Engineer: The target is a thiamine-binding protein domain-containing protein from Eubacteriales: MYGAEIKLVIGEEEDGWGWIMSRMCDDLIESVQQYVMGYYDKILGYEVERMFNEITIRMLSGREDIINDVAGIVEEQVGAKGKIYKLQIRSPLPSENKI

The starting binder is an antibody Fv: VH: QVHLVQSGAEVKEPGSSVTVSCKASGGFSKYDIVSWVRQAPGQGLEWMGGILLINGATTSAQRFQGRVTFTADESTTTVYMDLSSLRSDDTAVYYCARSGEREIFILGLIVAIGFDSWGQGTLVTVSS VL: EIVMTQSPATLSLSSGERATLSCRASRSVGKSLAWYQQKPGQAPRLLIYDASKRVTGFSARFAGSGSGTEFTLTISSLQSEDSAIYYCQQLTLDLPYTFGQGTKVEIK

A model of the two together, with the target as the first chain:
């Protein structure tokens, strides 16, 4: 079981006053969602948070290649428009109680 | 750095109605939840209700039911609050606020997690 | 509807002291709890969401904790710019969303 948490900011500062920035956030989220829809039966968890111009994507899958593909889509869509400041991919660890 | 811009202050007679507008300069996302919160002078915050922009669904707090209406104009990216049958105790600053949100895609669920953007507030004074 | 009760109503402390603000919900809200800071003449600012997640731009001196019905906002070393009214808010699907009545923090 693989998990990913991707945190990104669109723009260099909080300037959600540009109508382009709101559309860029929506376009990014929808592009990732289109990919995820194609692999619905392989994805165990998918959440997107949006606060200001910050986006957090959290994902769980038994397939690391799907996780990596989502990360690639995010990198492509962000491009020069923003910054990915956290990209964490975790393999499952042995634990006594995993929730 | 200015996110939501509201219409200007208003002075109203008892029994009349007021419309407060709220415009996002960057536009609203179709997934935004826009809430209205009021604050009487020297008092706390009171959620009045809101609108989910993707489908136009509205909810109002029970105490405002029948007096408040929330609408959105997609063409101008503006949200409106209409409050009718004004009384002196409706004197307050009225805020629009956009919620930060979490979409739990597998459940088809969008939840508000905190009001991350607020308008500057609109003072509505109801005088006798 | 879920009633949010804050205590104390006013907290007067010296600069550098630790402020502890309490918020209690009449029913469990899980972690669906936000804190706001409001200075005179200004709109509220979101400070904490999900009970403990601090918004970028607020000092690490601010910390939120709790779940269920009991929540705490702590300011570890009170500074003059922290003088404000603080509100908690529950954001469960059990509408309406409700705020506490506020705690005013004053610096002597």
């Amino acid at each position: 079981m693989y998990g990913a948490e991707i945190k990104l900011v669109i723009g260099e500062e909080e300037d959600g006053w540009g109508w382009i920035m709101s559309r860029m956030c929506d376009d990014l989220i929808e592009s990732v969602q289109q990919y995820v829809m194609g692999y619905y039966d392989k994805i165990l968890g998918y959440e997107v948070e949006r606060m200001f111009n910050e986006i957090t994507i959290r994902m769980l899958s038994g397939r690391e290649d799907i996780i990596n593909d989502v990360a690639g889509i995010v990198e492509e869509q962000v491009g020069a428009k923003g910054k990915i400041y956290k990209l964490q991919i975790r393999s499952p660890l042995p634990s006594e109680n995993k929730i | 750095q200015v996110h939501l811009v509201q219409s200007g202050a208003e002075v109203k007679e008892p029994g009349s109605s007021v419309t407060v507008s709220c415009k996002a300069s960057g536009g609203f996302s179709k997934y935004d939840i826009v809430s209205w919160v009021r604050q009487a002078p020297g008092q706390g915050l009171e959620w009045m209700g809101g609108i989910l922009l993707i489908n136009g669904a509205t909810t109002s707090a029970q105490r405002f039911q029948g007096r408040v209406t929330f609408t959105a104009d997609e063409s101008t990216t503006t949200v409106y609050m209409d409050l009718s049958s004004l009384r002196s105790d409706d004197t307050a600053v009225y805020y629009c606020a956009r919620s930060g949100e979490r979409e739990i895609f597998i459940l088809g669920l969008i939840v508000a997690i905190g009001f991350d953007s607020w308008g500057q507030g609109t003072l509505v004074t109801v005088s006798s | 509807e879920i009633v949010m009760t804050q205590s104390p109503a006013t907290l007067s402390l010296s600069s550098g002291e630790r402020a502890t603000l309490s918020c209690r919900a009449s029913r469990s809200v899980g972690k669906s709890l936000a804190w706001y800071q409001q200075k005179p003449g200004q709109a509220p600012r979101l400070l904490i969401y999900d009970a403990s997640k601090r918004v970028t731009g607020f000092s690490a001196r601010f910390a939120g904790s709790g779940s269920g019905t009991e929540f705490t906002l702590t300011i570890s070393s009170l500074q003059s710019e922290d003088s404000a009214i603080y509100y908690c808010q529950q954001l469960t699907l059990d509408l309406p969303y409700t705020f506490g009545q506020g705690t005013k923090v004053e610096i002597k």

Where does it sit?

Analyst: On a target surface combining helical residues, from G18 to Y40, with a strand running from L44 to M51 and the residues just beyond. CDR-H3 of the heavy chain (HC) pairs backbone to backbone with that strand, CDR-H1 meets a helix, and the light chain (LC) lies near target M51, F52 and E54. Numbering is sequential along each chain. Every structure and binding outcome here is a computer prediction, not a measurement.

Engineer: HC F105, in CDR-H3, rests against target V36, M37 and Y46 and shares a backbone hydrogen bond with Y46. Does F105L make the binder stickier?

Analyst: No, it is predicted to be about equally sticky, so the starting design stays the baseline. Leucine keeps the backbone bond and touches target Q33, M37 and Y46. This patch apparently doesn't require an aromatic ring.

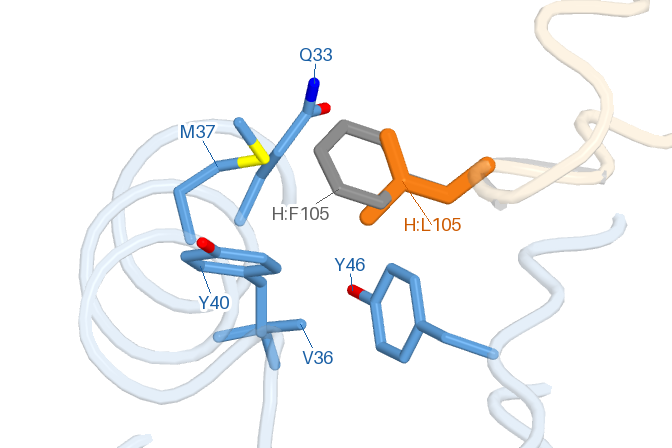
HC F105L near target Q33, V36, M37, Y40 and Y46, with the old side chain gray, the new one orange and the target blue. These views use one predicted model apiece and draw its polar contacts as dashes; only those that persist from model to model count as bonds in the text.

Engineer: HC R102, in CDR-H3, lies against target E49 and forms a salt bridge with it, though target R58 is close. Would R102Y bind weaker than the baseline, or stronger?

Analyst: Weaker, the prediction says, and we drop it. The variant has no reliable placement. Neutral tyrosine cannot supply the salt bridge, which probably outweighs any relief of repulsion from R58.

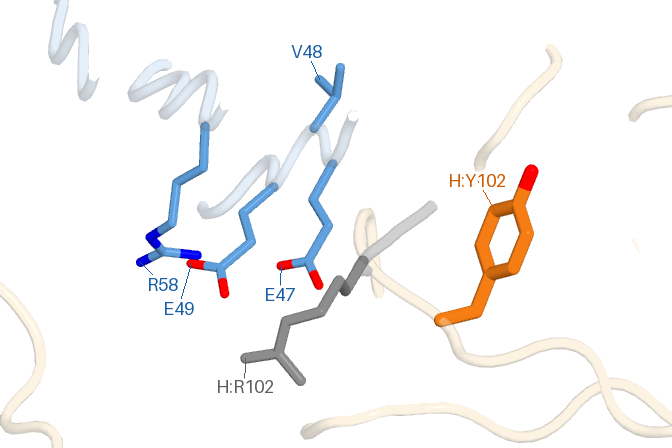
HC R102Y overlaid on the baseline pose, with target E47, V48, E49 and R58.

Engineer: In CDR-H1, HC G27 grazes target W19 and S22, and HC S29 hydrogen-bonds to target D26. In CDR-H3, HC I113 rests on target E49 and M51. After G27F, S29A and I113K, is binding more or less avid?

Analyst: Far less avid, as modelled, so none is kept. The pose is uncertain and the blame can't be divided. Added bulk, a lost hydrogen bond and a charge beside methionine could each contribute.

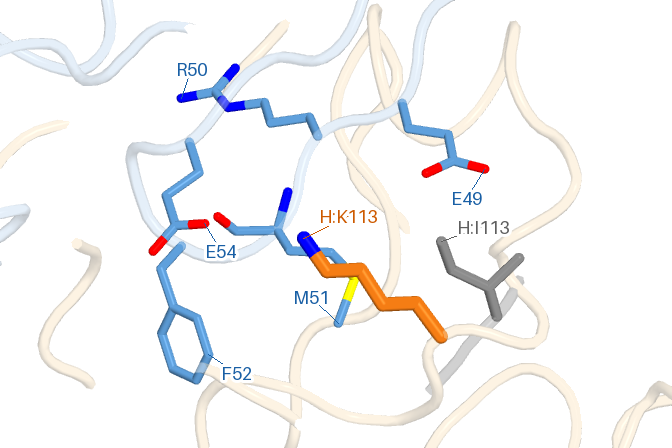
HC I113K overlaid on the baseline pose, with target E49, R50, M51, F52 and E54.

Engineer: HC D116, also in CDR-H3, contacts target M51 and F52 and hydrogen-bonds to the F52 backbone. Does D116S, together with I113G, strengthen binding?

Analyst: No, predicted binding gets much weaker, and the baseline holds. No dependable pose emerges. Both substitutions shorten side chains around target M51, plausibly leaving it poorly covered.

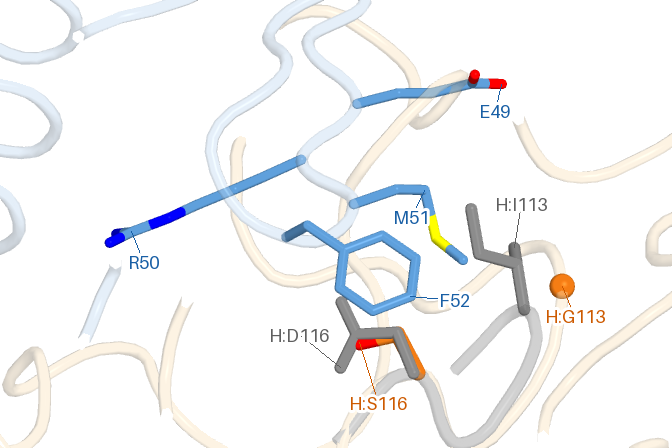
HC D116S and I113G overlaid on the baseline pose, with target E49, R50, M51 and F52.

Engineer: HC G114, in the same loop, only brushes target M51. With G114F, plus D116G at the residue that grips target F52, is the binder a weaker or stronger partner?

Analyst: A much weaker one in the prediction, so both are discarded. Its position is unresolved. The ring may crowd the loop, or losing the aspartate's hydrogen bond may be the cost.

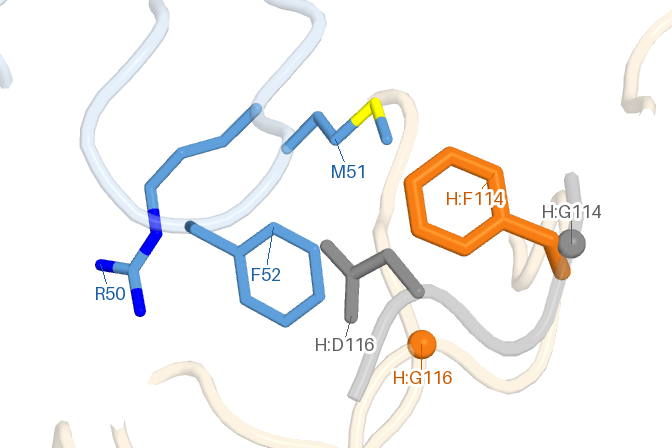
HC D116G and G114F beside target R50, M51 and F52.

Engineer: Back to HC R102 and its salt bridge to target E49. True or false: R102I changes binding very little.

Analyst: False; computed binding deteriorates sharply, and arginine stays. There is no trustworthy pose, but a short, branched hydrocarbon seems a poor partner for a carboxylate.

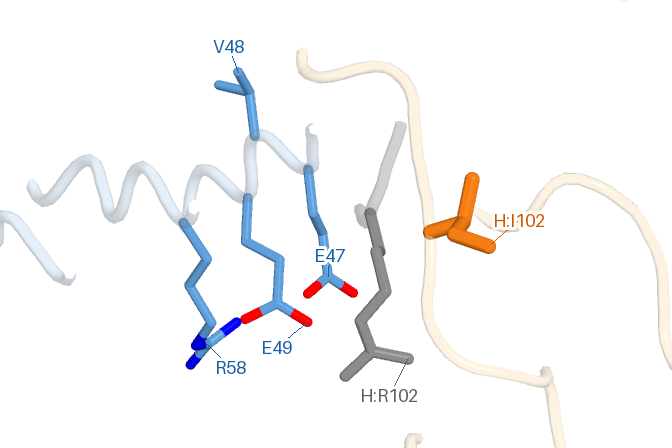
HC R102I beside target E47, V48, E49 and R58.

Engineer: HC S29 hydrogen-bonds to target D26. Does S29T make the binder stickier?

Analyst: No, expect it to be about as sticky; we keep serine. Threonine touches target S22, D26 and R50 and hydrogen-bonds to R50, while the HC G27 backbone gains a bond to S22. The changed contacts seem to balance out.

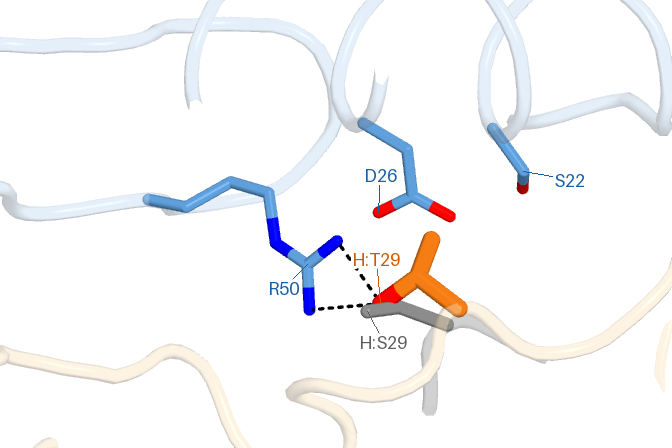
HC S29T beside target S22, D26 and R50.

Engineer: HC G26, in CDR-H1, skims target G18, W19 and S22. Would G26L, with R102T at the E49 salt bridge, bind weaker or stronger?

Analyst: Weaker, by the prediction, and neither carries forward. The placement is unreliable. Losing arginine's charge fits the earlier rounds, though the leucine may contribute too.

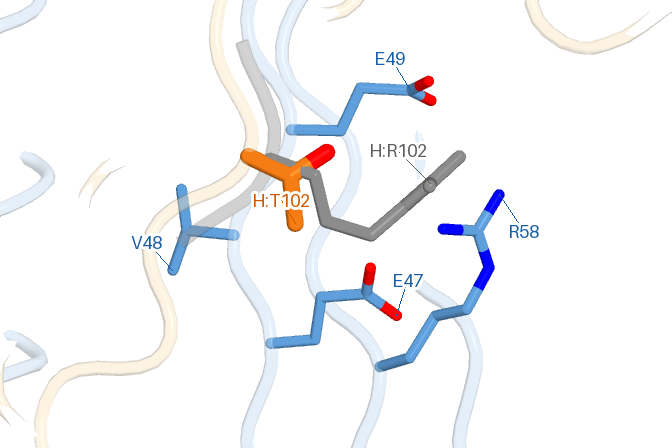
HC R102T beside target E47, V48, E49 and R58.

Engineer: HC K30, in CDR-H1, forms a salt bridge with target E30. After K30R, is binding more or less avid?

Analyst: Apparently neither; modelled binding looks unchanged, and lysine remains. Arginine makes the same bridge, so either positive side chain seems to serve.

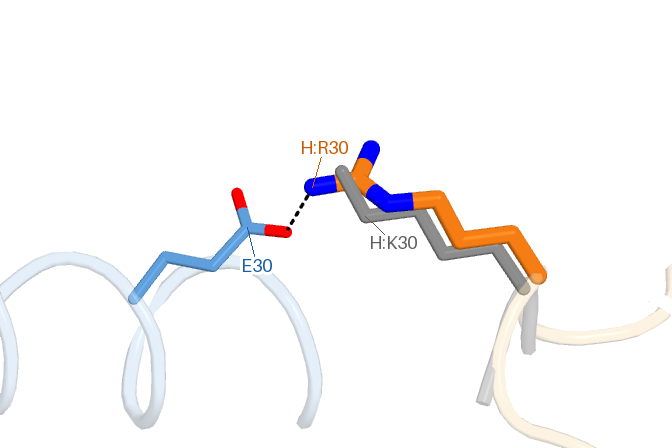
HC K30R beside target E30.

Engineer: HC I104, in CDR-H3, lies against target E47. Does I104Y strengthen binding?

Analyst: Yes, it strengthens predicted binding, and this becomes the baseline. Tyrosine lies against the same glutamate, so the contacts don't explain the gain. A broad ring may cover that side chain better.

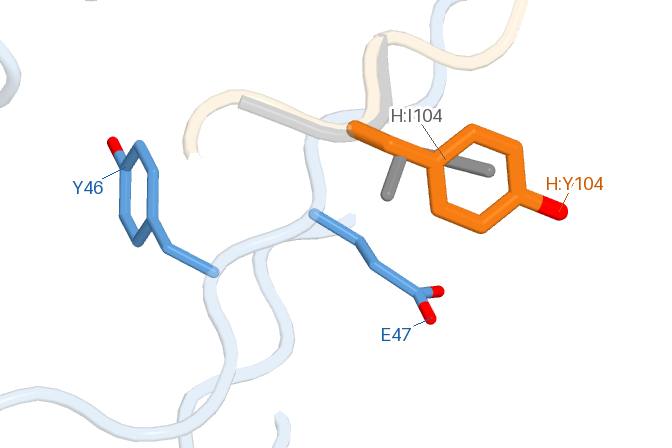
HC I104Y beside target Y46 and E47.

Engineer: HC I113 rests on target E49 and M51. With I113N alone, is the binder a weaker or stronger partner?

Analyst: Far weaker, it appears from the prediction, so isoleucine stays. No convincing pose emerges. This round isolates the position, and with the lysine and glycine variants it suggests that M51 needs a nonpolar neighbour.

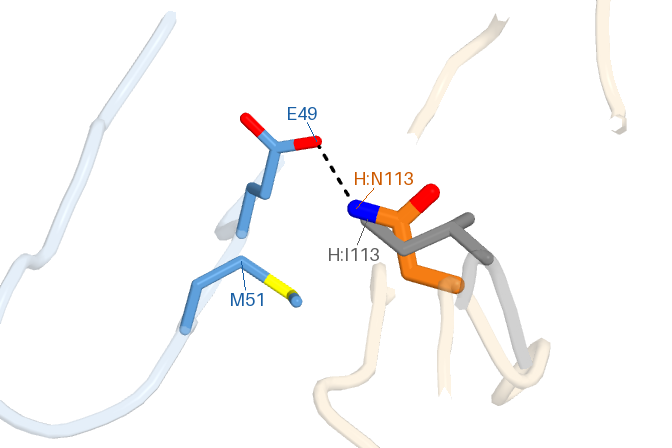
HC I113N beside target E49 and M51.

Engineer: In the baseline, HC E101 of CDR-H3 has both a backbone hydrogen bond and a salt bridge with target R50. True or false: E101Y changes binding very little.

Analyst: False; computed binding improves, giving a new baseline. Tyrosine keeps the backbone bond and lies against R50, perhaps helped by the attraction between aromatic rings and cations. LC L46 now touches target M51, and LC K53 bridges to target E49. HC S29 loses a hydrogen bond to R50, and HC Y31 leaves target D26, so the gain may reflect a wider adjustment.

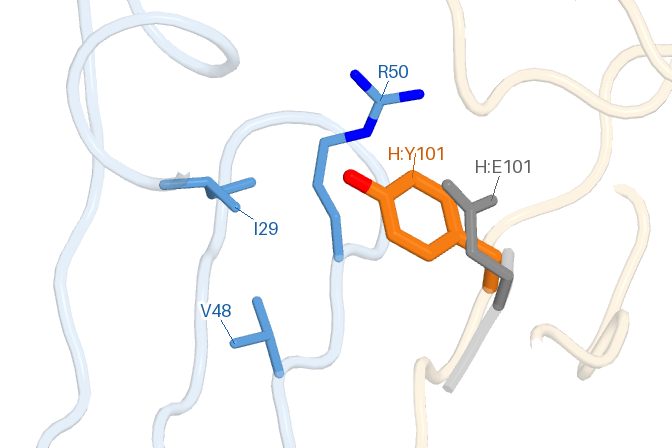
HC E101Y beside target I29, V48 and R50.

Engineer: HC G27 just grazes target S22, and HC R102 still bridges to target E49. Do G27L and R102N make the binder stickier?

Analyst: No, the prediction is less sticky, and both are dropped. Leucine finds no lasting target contact, and asparagine touches E49 without a salt bridge. HC R98 gains a hydrogen bond to target S22 and LC Y49 reaches E49. The missing charge is again the likely cause, though it isn't isolated here.

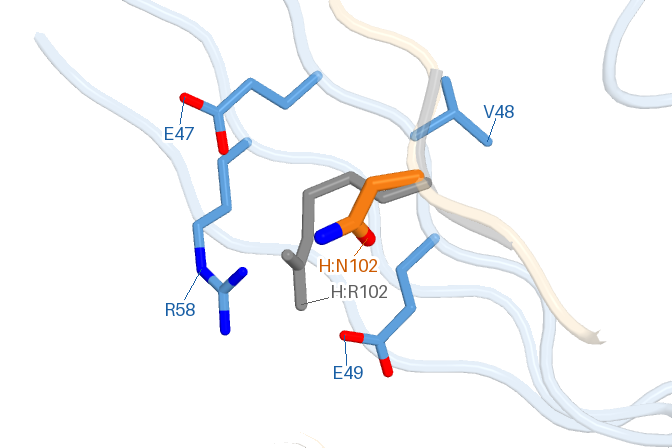
HC R102N beside target E47, V48, E49 and R58.

Engineer: In CDR-H3, HC F105 contacts target V36, M37 and Y46, HC I106 rests on target G45, and HC D116 holds target M51 and F52. Would F105L, I106Q and D116E together bind weaker or stronger?

Analyst: Stronger, the prediction says, and all three enter the baseline. Leucine touches target M37, Y40 and Y46, keeping its backbone bond. Glutamine stays on G45 and hydrogen-bonds to the backbone of target I43 and Y46. The longer glutamate keeps aspartate's contacts and adds a salt bridge to target R50. HC Q1 leaves F52, and HC E103 loses a hydrogen bond to target Q33. F105L made little difference alone earlier, so the new polar contacts may matter most, but no single substitution can be credited.

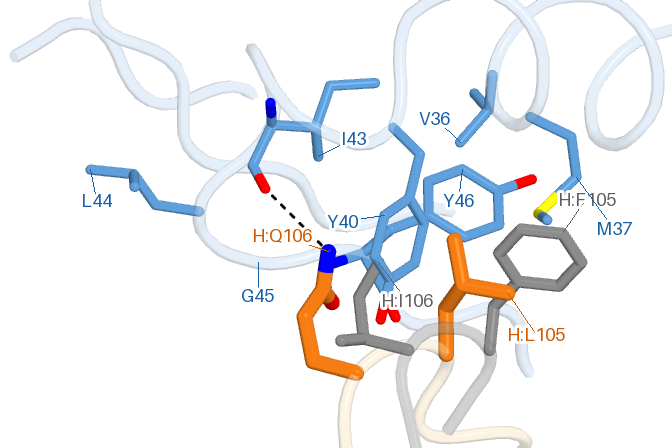
HC F105L and I106Q beside target V36, M37, Y40, I43, L44, G45 and Y46.

Engineer: HC Y31, in CDR-H1, touches target I29, and HC E103, in CDR-H3, pairs its backbone with target V48. After Y31N and E103L, is binding more or less avid?

Analyst: More avid, as modelled, and both are kept. Asparagine hydrogen-bonds to target Q33, while leucine keeps the backbone pairing and adds nonpolar contact with V48. Either could explain the gain. Framework residue HC S25 now touches target W19, and HC S29 loses its hydrogen bond to target D26. LC K53 loses both its bridge to target E49 and its unfavorable closeness to target R58.

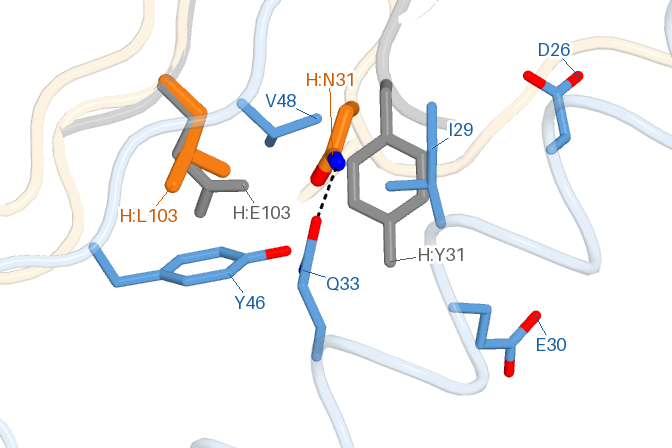
HC E103L and Y31N beside target D26, I29, E30, Q33, Y46 and V48.

Engineer: Which design comes out best overall?

Analyst: This one, with HC Y31N, E101Y, E103L, I104Y, F105L, I106Q and D116E: VH: QVHLVQSGAEVKEPGSSVTVSCKASGGFSKNDIVSWVRQAPGQGLEWMGGILLINGATTSAQRFQGRVTFTADESTTTVYMDLSSLRSDDTAVYYCARSGYRLYLQLGLIVAIGFESWGQGTLVTVSS VL: EIVMTQSPATLSLSSGERATLSCRASRSVGKSLAWYQQKPGQAPRLLIYDASKRVTGFSARFAGSGSGTEFTLTISSLQSEDSAIYYCQQLTLDLPYTFGQGTKVEIK

Its interface is confidently modelled, and it is predicted to bind far better than the start.

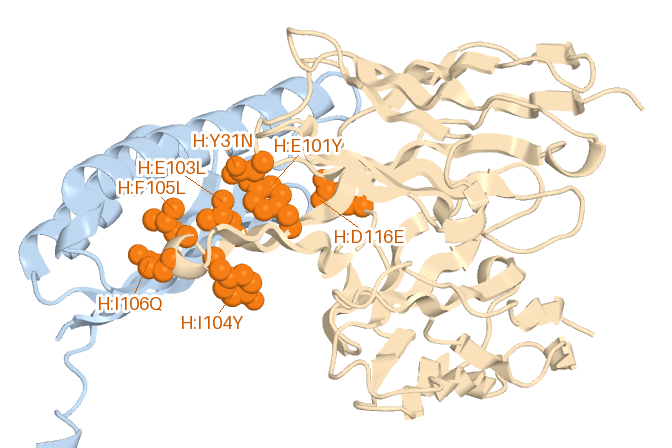
The whole final complex, with the target pale blue, the binder pale orange and the side chains that differ from the start as orange spheres.

Engineer: So what does this target want from a binder?

Analyst: The predictions favor a CDR-H3 whose backbone at HC 101, 103 and 105 pairs with target R50, V48 and Y46. They favor arginine at HC 102 for target E49, nonpolar isoleucine at HC 113 for target M51, and tyrosines at HC 101 and 104 against target R50 and E47. Leucine or phenylalanine suits HC 105.

With less certainty, because they arrive in groups, they favor leucine at HC 103, hydrogen-bonding amides at HC 31 and 106, and glutamate at HC 116 to reach target R50 and F52. HC 29 and 30 tolerate conservative substitutions.

Avoid neutral residues at HC 102 and polar or tiny ones at HC 113. Be wary of shortening HC 116 or enlarging the glycines at HC 26, 27 and 114, though those changes appear only in combinations.